Side-chain changes in a minibinder against S-adenosylhomocysteine hydrolase

The target is a bacterial S-adenosylhomocysteine hydrolase, possibly one domain of it.

Target sequence: MTQKYYQNSFKFKALDRIRRMTANVVLREDIEDMGSPRQVSRCFKDLVQMGELVKIGYGIYAKAYVSETLNKPVIQGGFGQACKEALTKLGIQWEPGSAEQTYNAGLSTQVPVRTVVQLKSRFRGHLTYGNRKLIVEKGINAK

Starting binder sequence: MSKKLKKYLKVYEKVLKIMDEFAKTGNSKKAFDDIYKLLGDEFSEEEIDLFTSYLIEAQGKMPRKEFKKFLFEAVVKFYEKKEAQ

Here is the predicted structure of the unmutated complex.
């Protein structure tokens, strides 16, 4: 069998596992048991290229679909929720940003304008989607 | 009724239908895509993502009657924020 054939079979098995996950965020470690580091890296690259995933950080991906309205892959459930799910899945303690906490406490009808969190434990990465990014309000990392 | 208020009411009614379907099915992909189709000419992807995510969260925190009032106010404020930019 060719190496391309083995990588294509790996990709379909990995995609099947990913699609059966209830979580929208996919970490590299969720499929690391399925093959070599090179196979895993190639698989994520291929799934992003296919529009099945969007890369939002180092080893961090979100399930995606191709929007006919926007003519590009978009994150299922939106970038903000993907960021929060990613932090939780990584074991990072976080809270909504101060503006969002004010909205939530009073059930504000003012929609937040940014994806903002406060970190209560250390996170060394960055979460991005095109020109958008997770904004970390002052907290542990802002020292 | 003003021209702006008639527009906001129409948008509110369409968003309410989308959110009612989401409450029934749990299908967030369809809810987001339907709102992209509805508002994509007027609002950016980021604005729609934040709007839709917030509505989904709020819908889970209150009965439908309260959500309807919340949603109409949220739609009005969403447009007023855009117009102030």
């Amino acid at each position: 069998m060719t190496q391309k054939y083995y990588q294509n079979s790996f990709k379909f098995k990995a995609l099947d596992r990913i699609r059966r996950m209830t979580a929208n965020v996919v970490l590299r470690e969720d499929i690391e048991d399925m093959g070599s580091p090179r196979q895993v890296s190639r698989c994520f690259k291929d799934l992003v290229q296919m529009g099945e995933l969007v890369k939002i950080g180092y080893g961090i991906y979100a399930k995606a679909y191709v929007s006919e309205t926007l003519n590009k892959p978009v994150i299922q459930g939106g970038f903000g929720q993907a960021c929060k799910e990613a932090l939780t899945k990584l074991g990072i303690q976080w809270e909504p940003g101060s503006a969002e906490q004010t909205y939530n406490a009073g059930l504000s009808t003012q929609v937040p304008v940014r994806t903002v969190v406060q970190l209560k434990s250390r996170f060394r990465g960055h979460l991005t989607y095109g020109n958008r990014k997770l904004i970390v309000e002052k907290g542990i990392n802002a020292k | 009724m003003s021209k702006k208020l008639k527009k906001y009411l129409k948008v509110y009614e369409k968003v309410l239908k989308i959110m009612d379907e989401f409450a029934k099915t749990g299908n967030s992909k369809k809810a987001f895509d339907d709102i992209y189709k509805l508002l994509g000419d007027e609002f950016s992807e980021e604005e729609i993502d934040l709007f839709t995510s917030y509505l989904i969260e709020a819908q889970g925190k209150m009965p439908r009657k309260e959500f309807k009032k919340f949603l109409f106010e949220a739609v009005v404020k969403f447009y007023e924020k855009k117009e102030a930019q």

All structures and outcomes here are computed predictions, with no experimental confirmation.

1. For the M19->L variant, the predicted strength of binding grows. Neither side chain, in the binder's first helix, holds a steady target contact. Elsewhere, binder Y54 and F70 gain contacts with target E100 and Y103 respectively, while binder S53 loses its hydrogen bond to the target's G77 backbone. The benefit seems indirect, perhaps through helix packing. L19 joins the parent sequence, the best design so far.

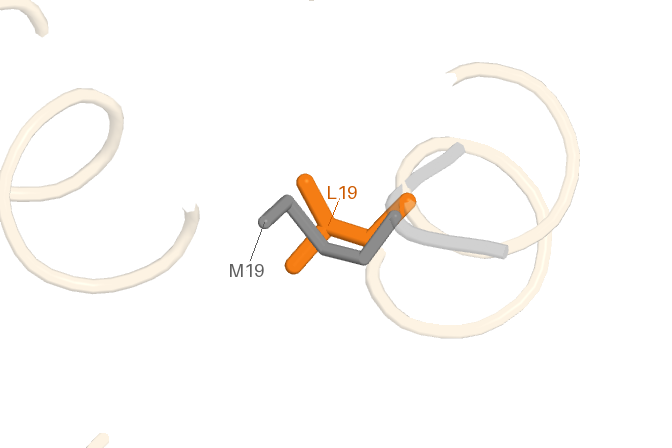
M19->L, with no target residue near enough to draw; close-ups show old side chains gray, new ones orange and target residues blue. Only one of the repeated predictions is pictured each time, with dashes for its possible hydrogen bonds; the description keeps to bonds found in a majority of the models.

2. Consequence of E45->P: weakened predicted binding. In the binder's third helix, E45 forms salt bridges with target K72 and R132, hydrogen-bonds to Y129 and rests against L70. The variant has no reliable placement, plausibly because proline lacks the charge and may disturb the helix. E45 stays.

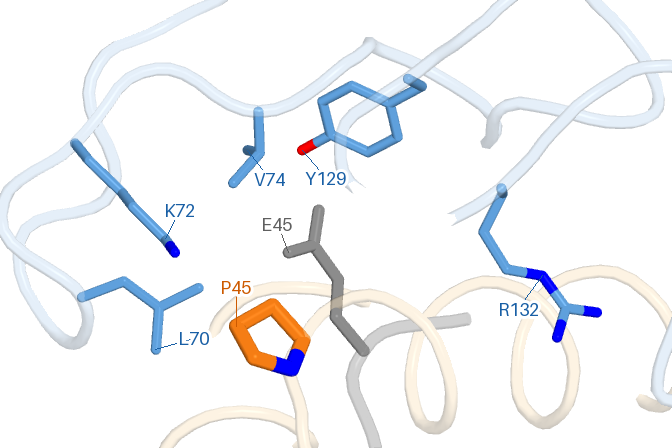
E45->P beside target L70, K72, Y129 and R132.

3. If K29->R, E45->V and D49->S were made, binding would probably be severely compromised. In the parent, binder K29 lies against target Y65, while binder E45 and D49 both pair with target R132. The variant cannot be docked with confidence. Removing both acids is a likely cause, although no swap is isolated, and all are discarded.

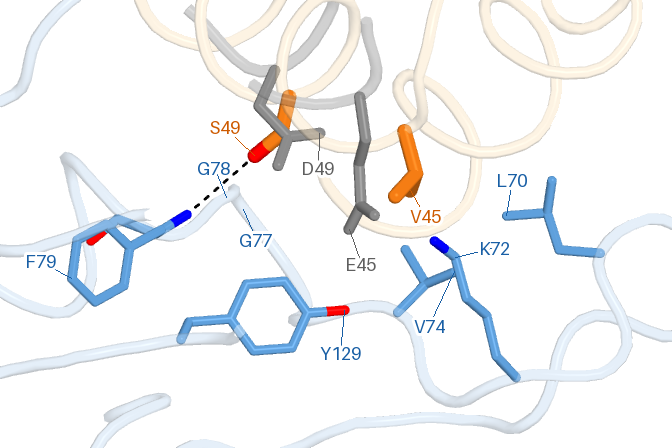
E45->V and D49->S near target L70, K72, G78 and Y129.

4. For the D33->K variant, predicted binding shrinks sharply. From the binder's second helix, D33 hydrogen-bonds to target S67 and T69; with lysine, no dependable complex emerges. A long, positive side chain presumably fits poorly where a short acceptor meets these hydroxyl-bearing residues. The parent keeps D33.

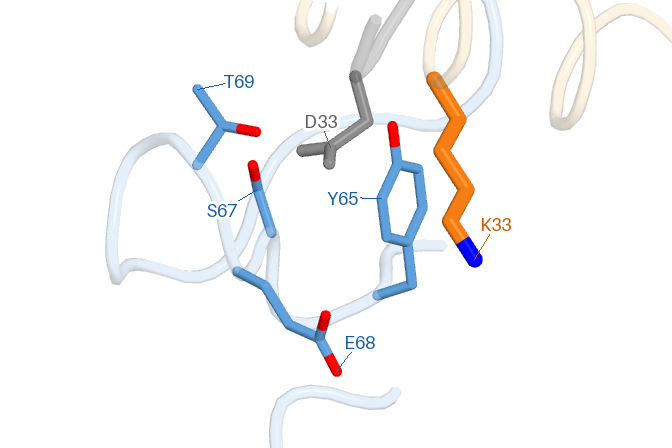
D33->K beside target Y65, S67, E68 and T69.

5. Consequence of F32->Q: strengthened binding in the prediction. The phenylalanine, in the binder's second helix, merely lies against target G77, whereas glutamine hydrogen-bonds to the backbone of target I75 and G77. This exposed main chain appears to prefer an amide to a nonpolar ring. Q32 is carried forward.

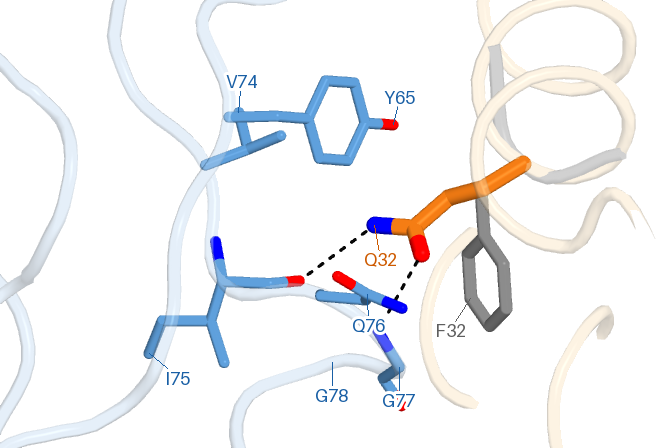
F32->Q beside target I75, Q76 and G77.

6. If E45->K were made, binding would probably be badly compromised. A positive charge replaces the binder's partner for target K72 and R132, and the variant finds no convincing pose. Repulsion is the likely reason; together with the proline and valine variants, this suggests that the site needs an acid. The swap is dropped.

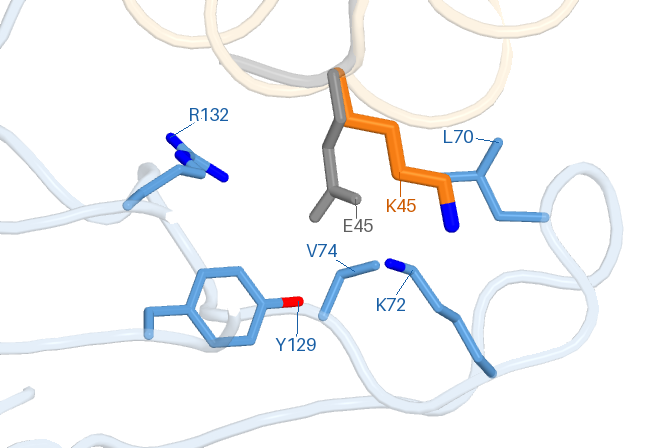
E45->K laid onto the parent's pose, near target L70, K72, Y129 and R132.

7. For the variant with F70->I and K77->I, the expected strength of binding falls. Both positions lie in the binder's fourth helix. F70 covers target Y103 and T109, but isoleucine makes no lasting contact; I77 still meets target T109 but loses Q110. Binder E73 also leaves T109. The shorter, branched side chains may lack the reach, though their effects cannot be separated. Neither is kept.

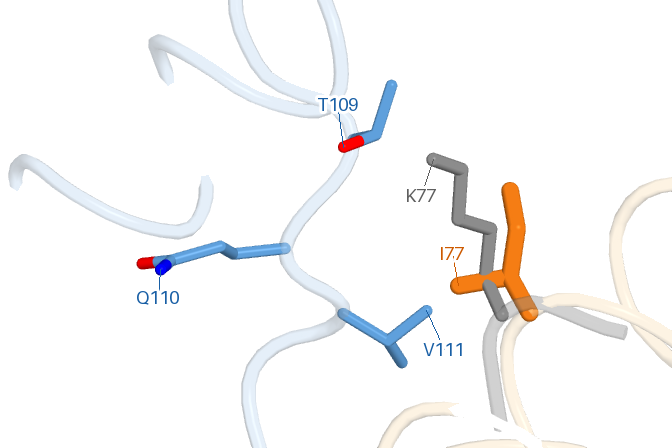
K77->I beside target T109, Q110 and V111.

8. Consequence of D33->G with E73->L: weakened modelled binding. Glycine gives up the hydrogen bonds to target S67 and T69 and only grazes Y65, while leucine loses the glutamate's contact with target T109. Binder E45 also parts from target R132. Either swap could be responsible, and the parent is unchanged.

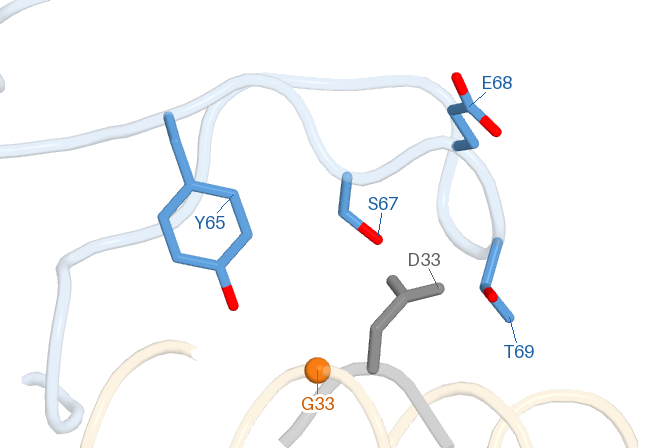
D33->G near target Y65, S67 and T69.

9. If Y36->I, F51->W and E73->T were made, binding would probably suffer greatly. Binder Y36 spreads over target T69, L70 and V74, F51 brushes target V111, and E73 meets target T109. The variant has no trustworthy pose. Lost aromatic coverage or crowding by tryptophan could each contribute, and all three swaps are set aside.

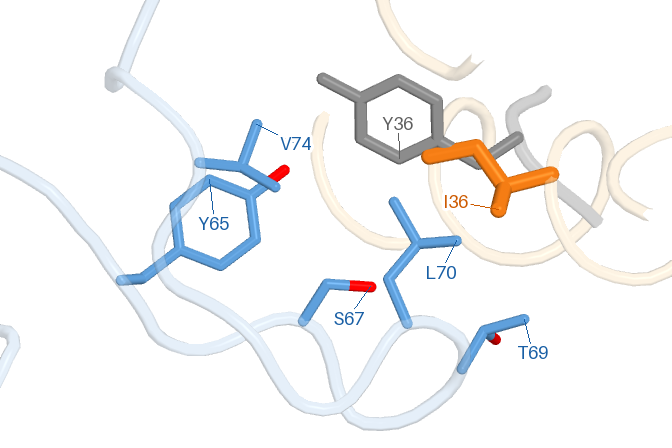
Y36->I beside target T69, L70 and V74.

10. For the E46->I variant, computed binding weakens. Binder E46 lies against target R114 and R132 and hydrogen-bonds to the T115 backbone. Isoleucine touches target V113 and R132 but cannot supply that bond, and neighbouring binder E45 loses its links to target Y129 and R132. An acid seems better suited between these arginines, so E46 remains.

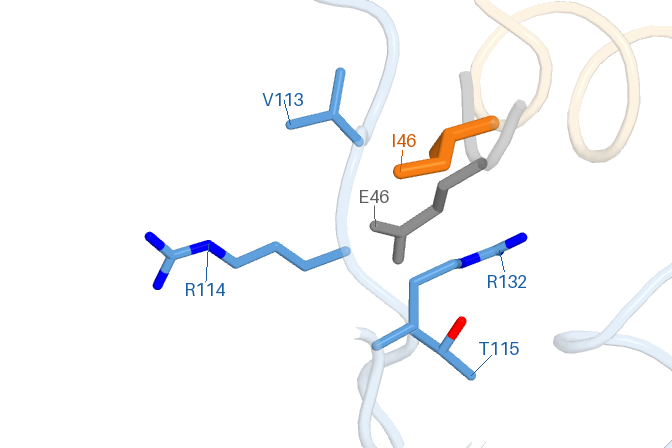
E46->I among target V113, R114, T115 and R132.

11. Consequence of D49->E: stronger predicted binding. In the binder's third helix, glutamate retains the contact with target G78 and the salt bridge to R132, and adds a hydrogen bond to the F79 backbone. The extra methylene apparently lets the carboxylate reach the start of a target helix, where free backbone NH groups typically welcome negative charge. E49 enters the parent sequence.

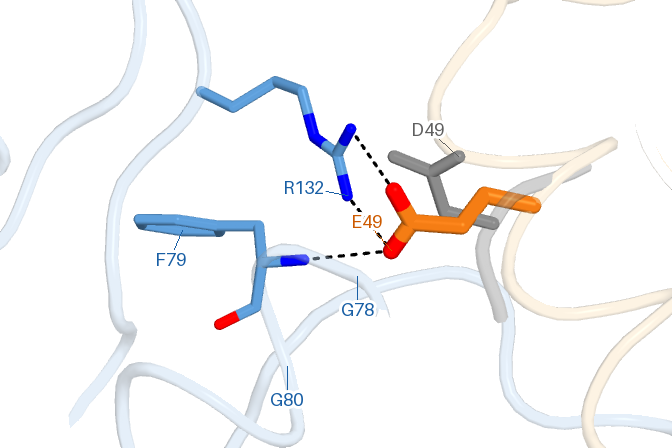
D49->E beside target G78, F79, G80 and R132.

12. If I35->G and Y54->F were made, binding would probably be improved. Binder position 35 has no steady target contact before or after. F54 still packs against target E100, Y103, V111 and P112, without the tyrosine's hydrogen bond to E100, while binder K29 and Q32 engage target Y65 more fully. The ring thus seems to matter more than the hydroxyl, but neither swap can claim the gain alone. Both are retained.

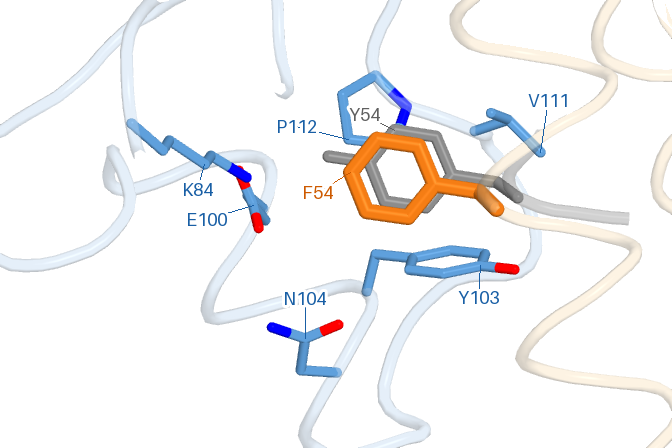
Y54->F among target E100, Y103, V111 and P112.

13. For the K37->G variant, predicted binding drops steeply. Binder K37 only skims target T69, yet the variant cannot be placed reliably, so the contacts do not explain the result. Another glycine so near G35 may destabilize the binder's second helix. K37 is kept.

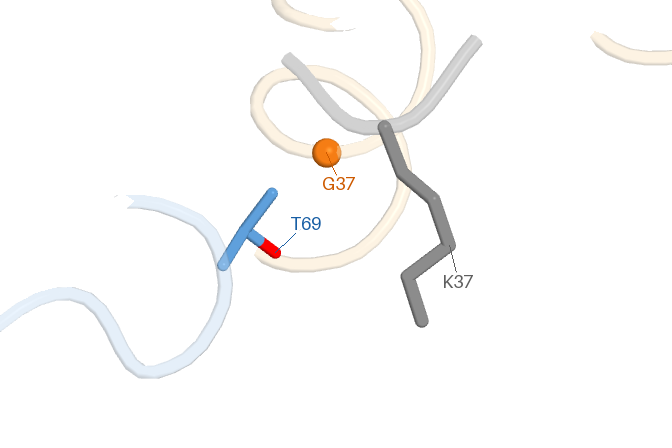
K37->G laid onto the parent's pose, near target T69.

14. Consequence of E47->Q, G60->K and K81->Q: essentially preserved predicted binding. Binder Q47 sits more firmly on target V113 than the glutamate does, Q81 adds V113 to the existing contact with target Q110, and position 60 stays clear of the target. The added packing brings no evident net benefit, and the parent stands.

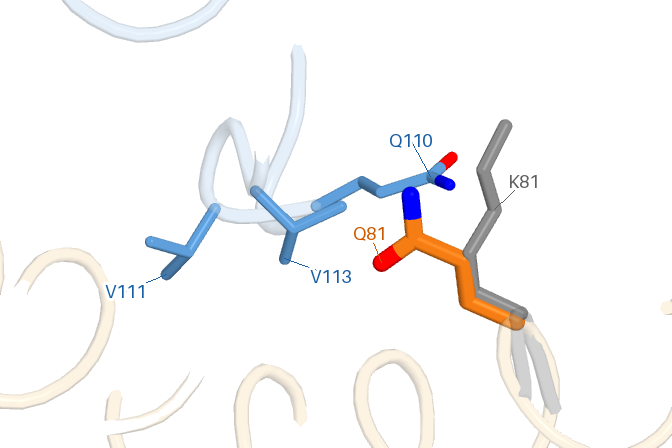
K81->Q beside target Q110, V111 and V113.

15. If D41->G, E66->K and K81->Q were made, binding would probably be improved. Binder Q81 again touches target Q110 and V113, while positions 41, in a loop, and 66, in the fourth helix, have no steady target contact. Since Q81 also appears in the neutral trial 14, the distant swaps may contribute, perhaps through loop flexibility or overall charge. All three are adopted.

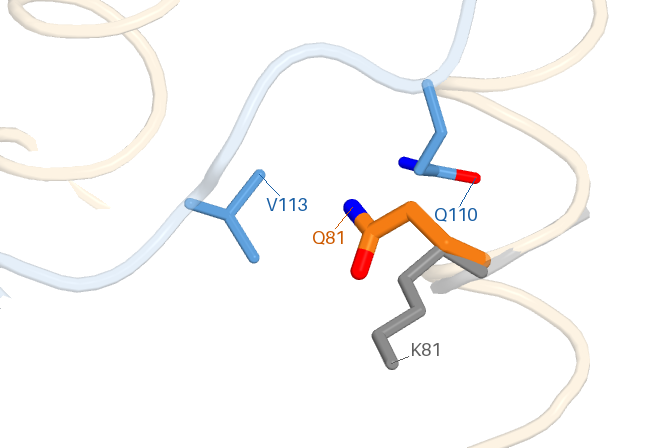
K81->Q next to target Q110 and V113.

16. For the variant with E47->T, E49->Q and K77->E, modelled binding shrinks. Binder T47 still meets target V113, and E77 gains hydrogen bonds to target T109 and the Q110 backbone. Q49, however, trades the R132 salt bridge and F79 backbone bond for a bond to the target's G77 backbone, and binder K29 and Q32 lose contacts with target Y65. The missing charge at 49 is a plausible but unisolated cause. None is carried forward.

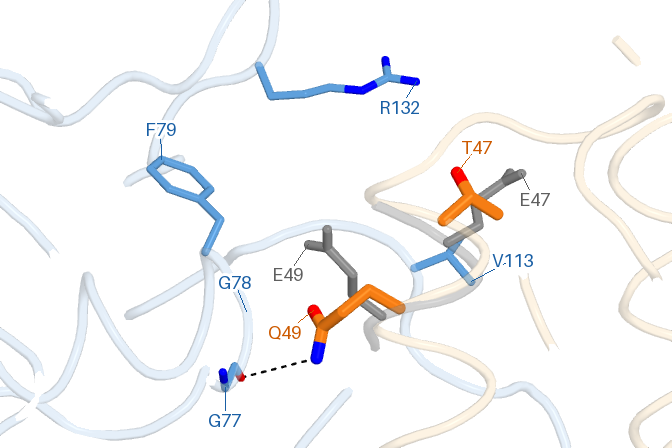
E49->Q and E47->T near target G77, F79, V113 and R132.

17. Consequence of E13->D, E47->Q and A84->K: predicted binding stays about the same. Binder positions 13 and 84 form no steady target contacts, and Q47 touches target V113 more lightly than the glutamate does. As in trial 14, position 47 appears tolerant. The parent is retained.

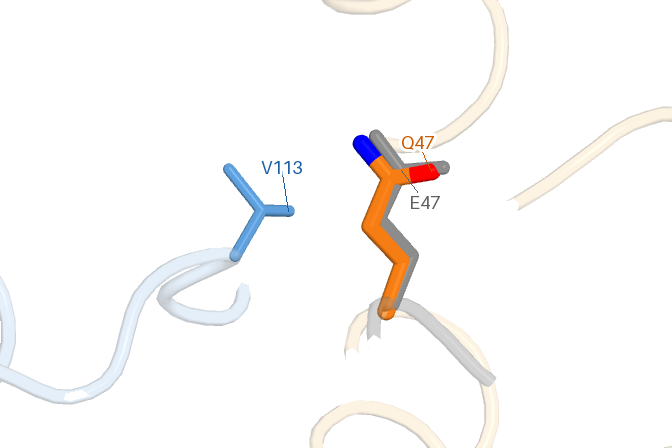
E47->Q beside target V113.

The best design is that of trial 15, carrying M19->L, F32->Q, I35->G, D41->G, D49->E, Y54->F, E66->K and K81->Q. It is predicted to bind far better than the starting design, with a confidently modelled interface.

Final binder sequence: MSKKLKKYLKVYEKVLKILDEFAKTGNSKKAQDDGYKLLGGEFSEEEIELFTSFLIEAQGKMPRKKFKKFLFEAVVKFYEQKEAQ

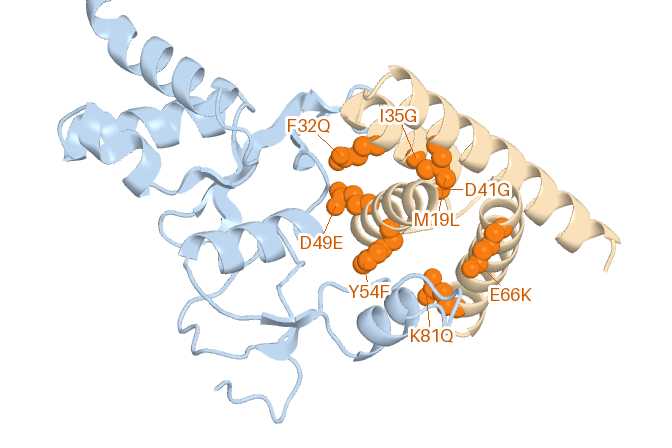
The final complex, with the target pale blue, the binder pale orange and side chains that differ from the start as orange spheres.

The predictions favor acids at binder positions 45, 46 and 49, facing the target's basic patch of K72, R114 and R132, with glutamate at 49 to reach the F79 backbone. Along the second helix they favor glutamine at 32 for the target's I75 and G77 backbone, aspartate at 33 for S67 and T69, and, less certainly, tyrosine at 36 over L70 and V74. Binder L50, F51, F54, F70 and F78 supply nonpolar cover for target Y103, T109 and V111 to V113, bordered by the long polar side chains of E73, K77 and Q81. The predictions disfavor removing the acids, placing lysine at 33 or 45, and putting glycine at 37. More tentatively, because those swaps come in groups, they also disfavor replacing the aromatic rings at 36 and 70 with isoleucine.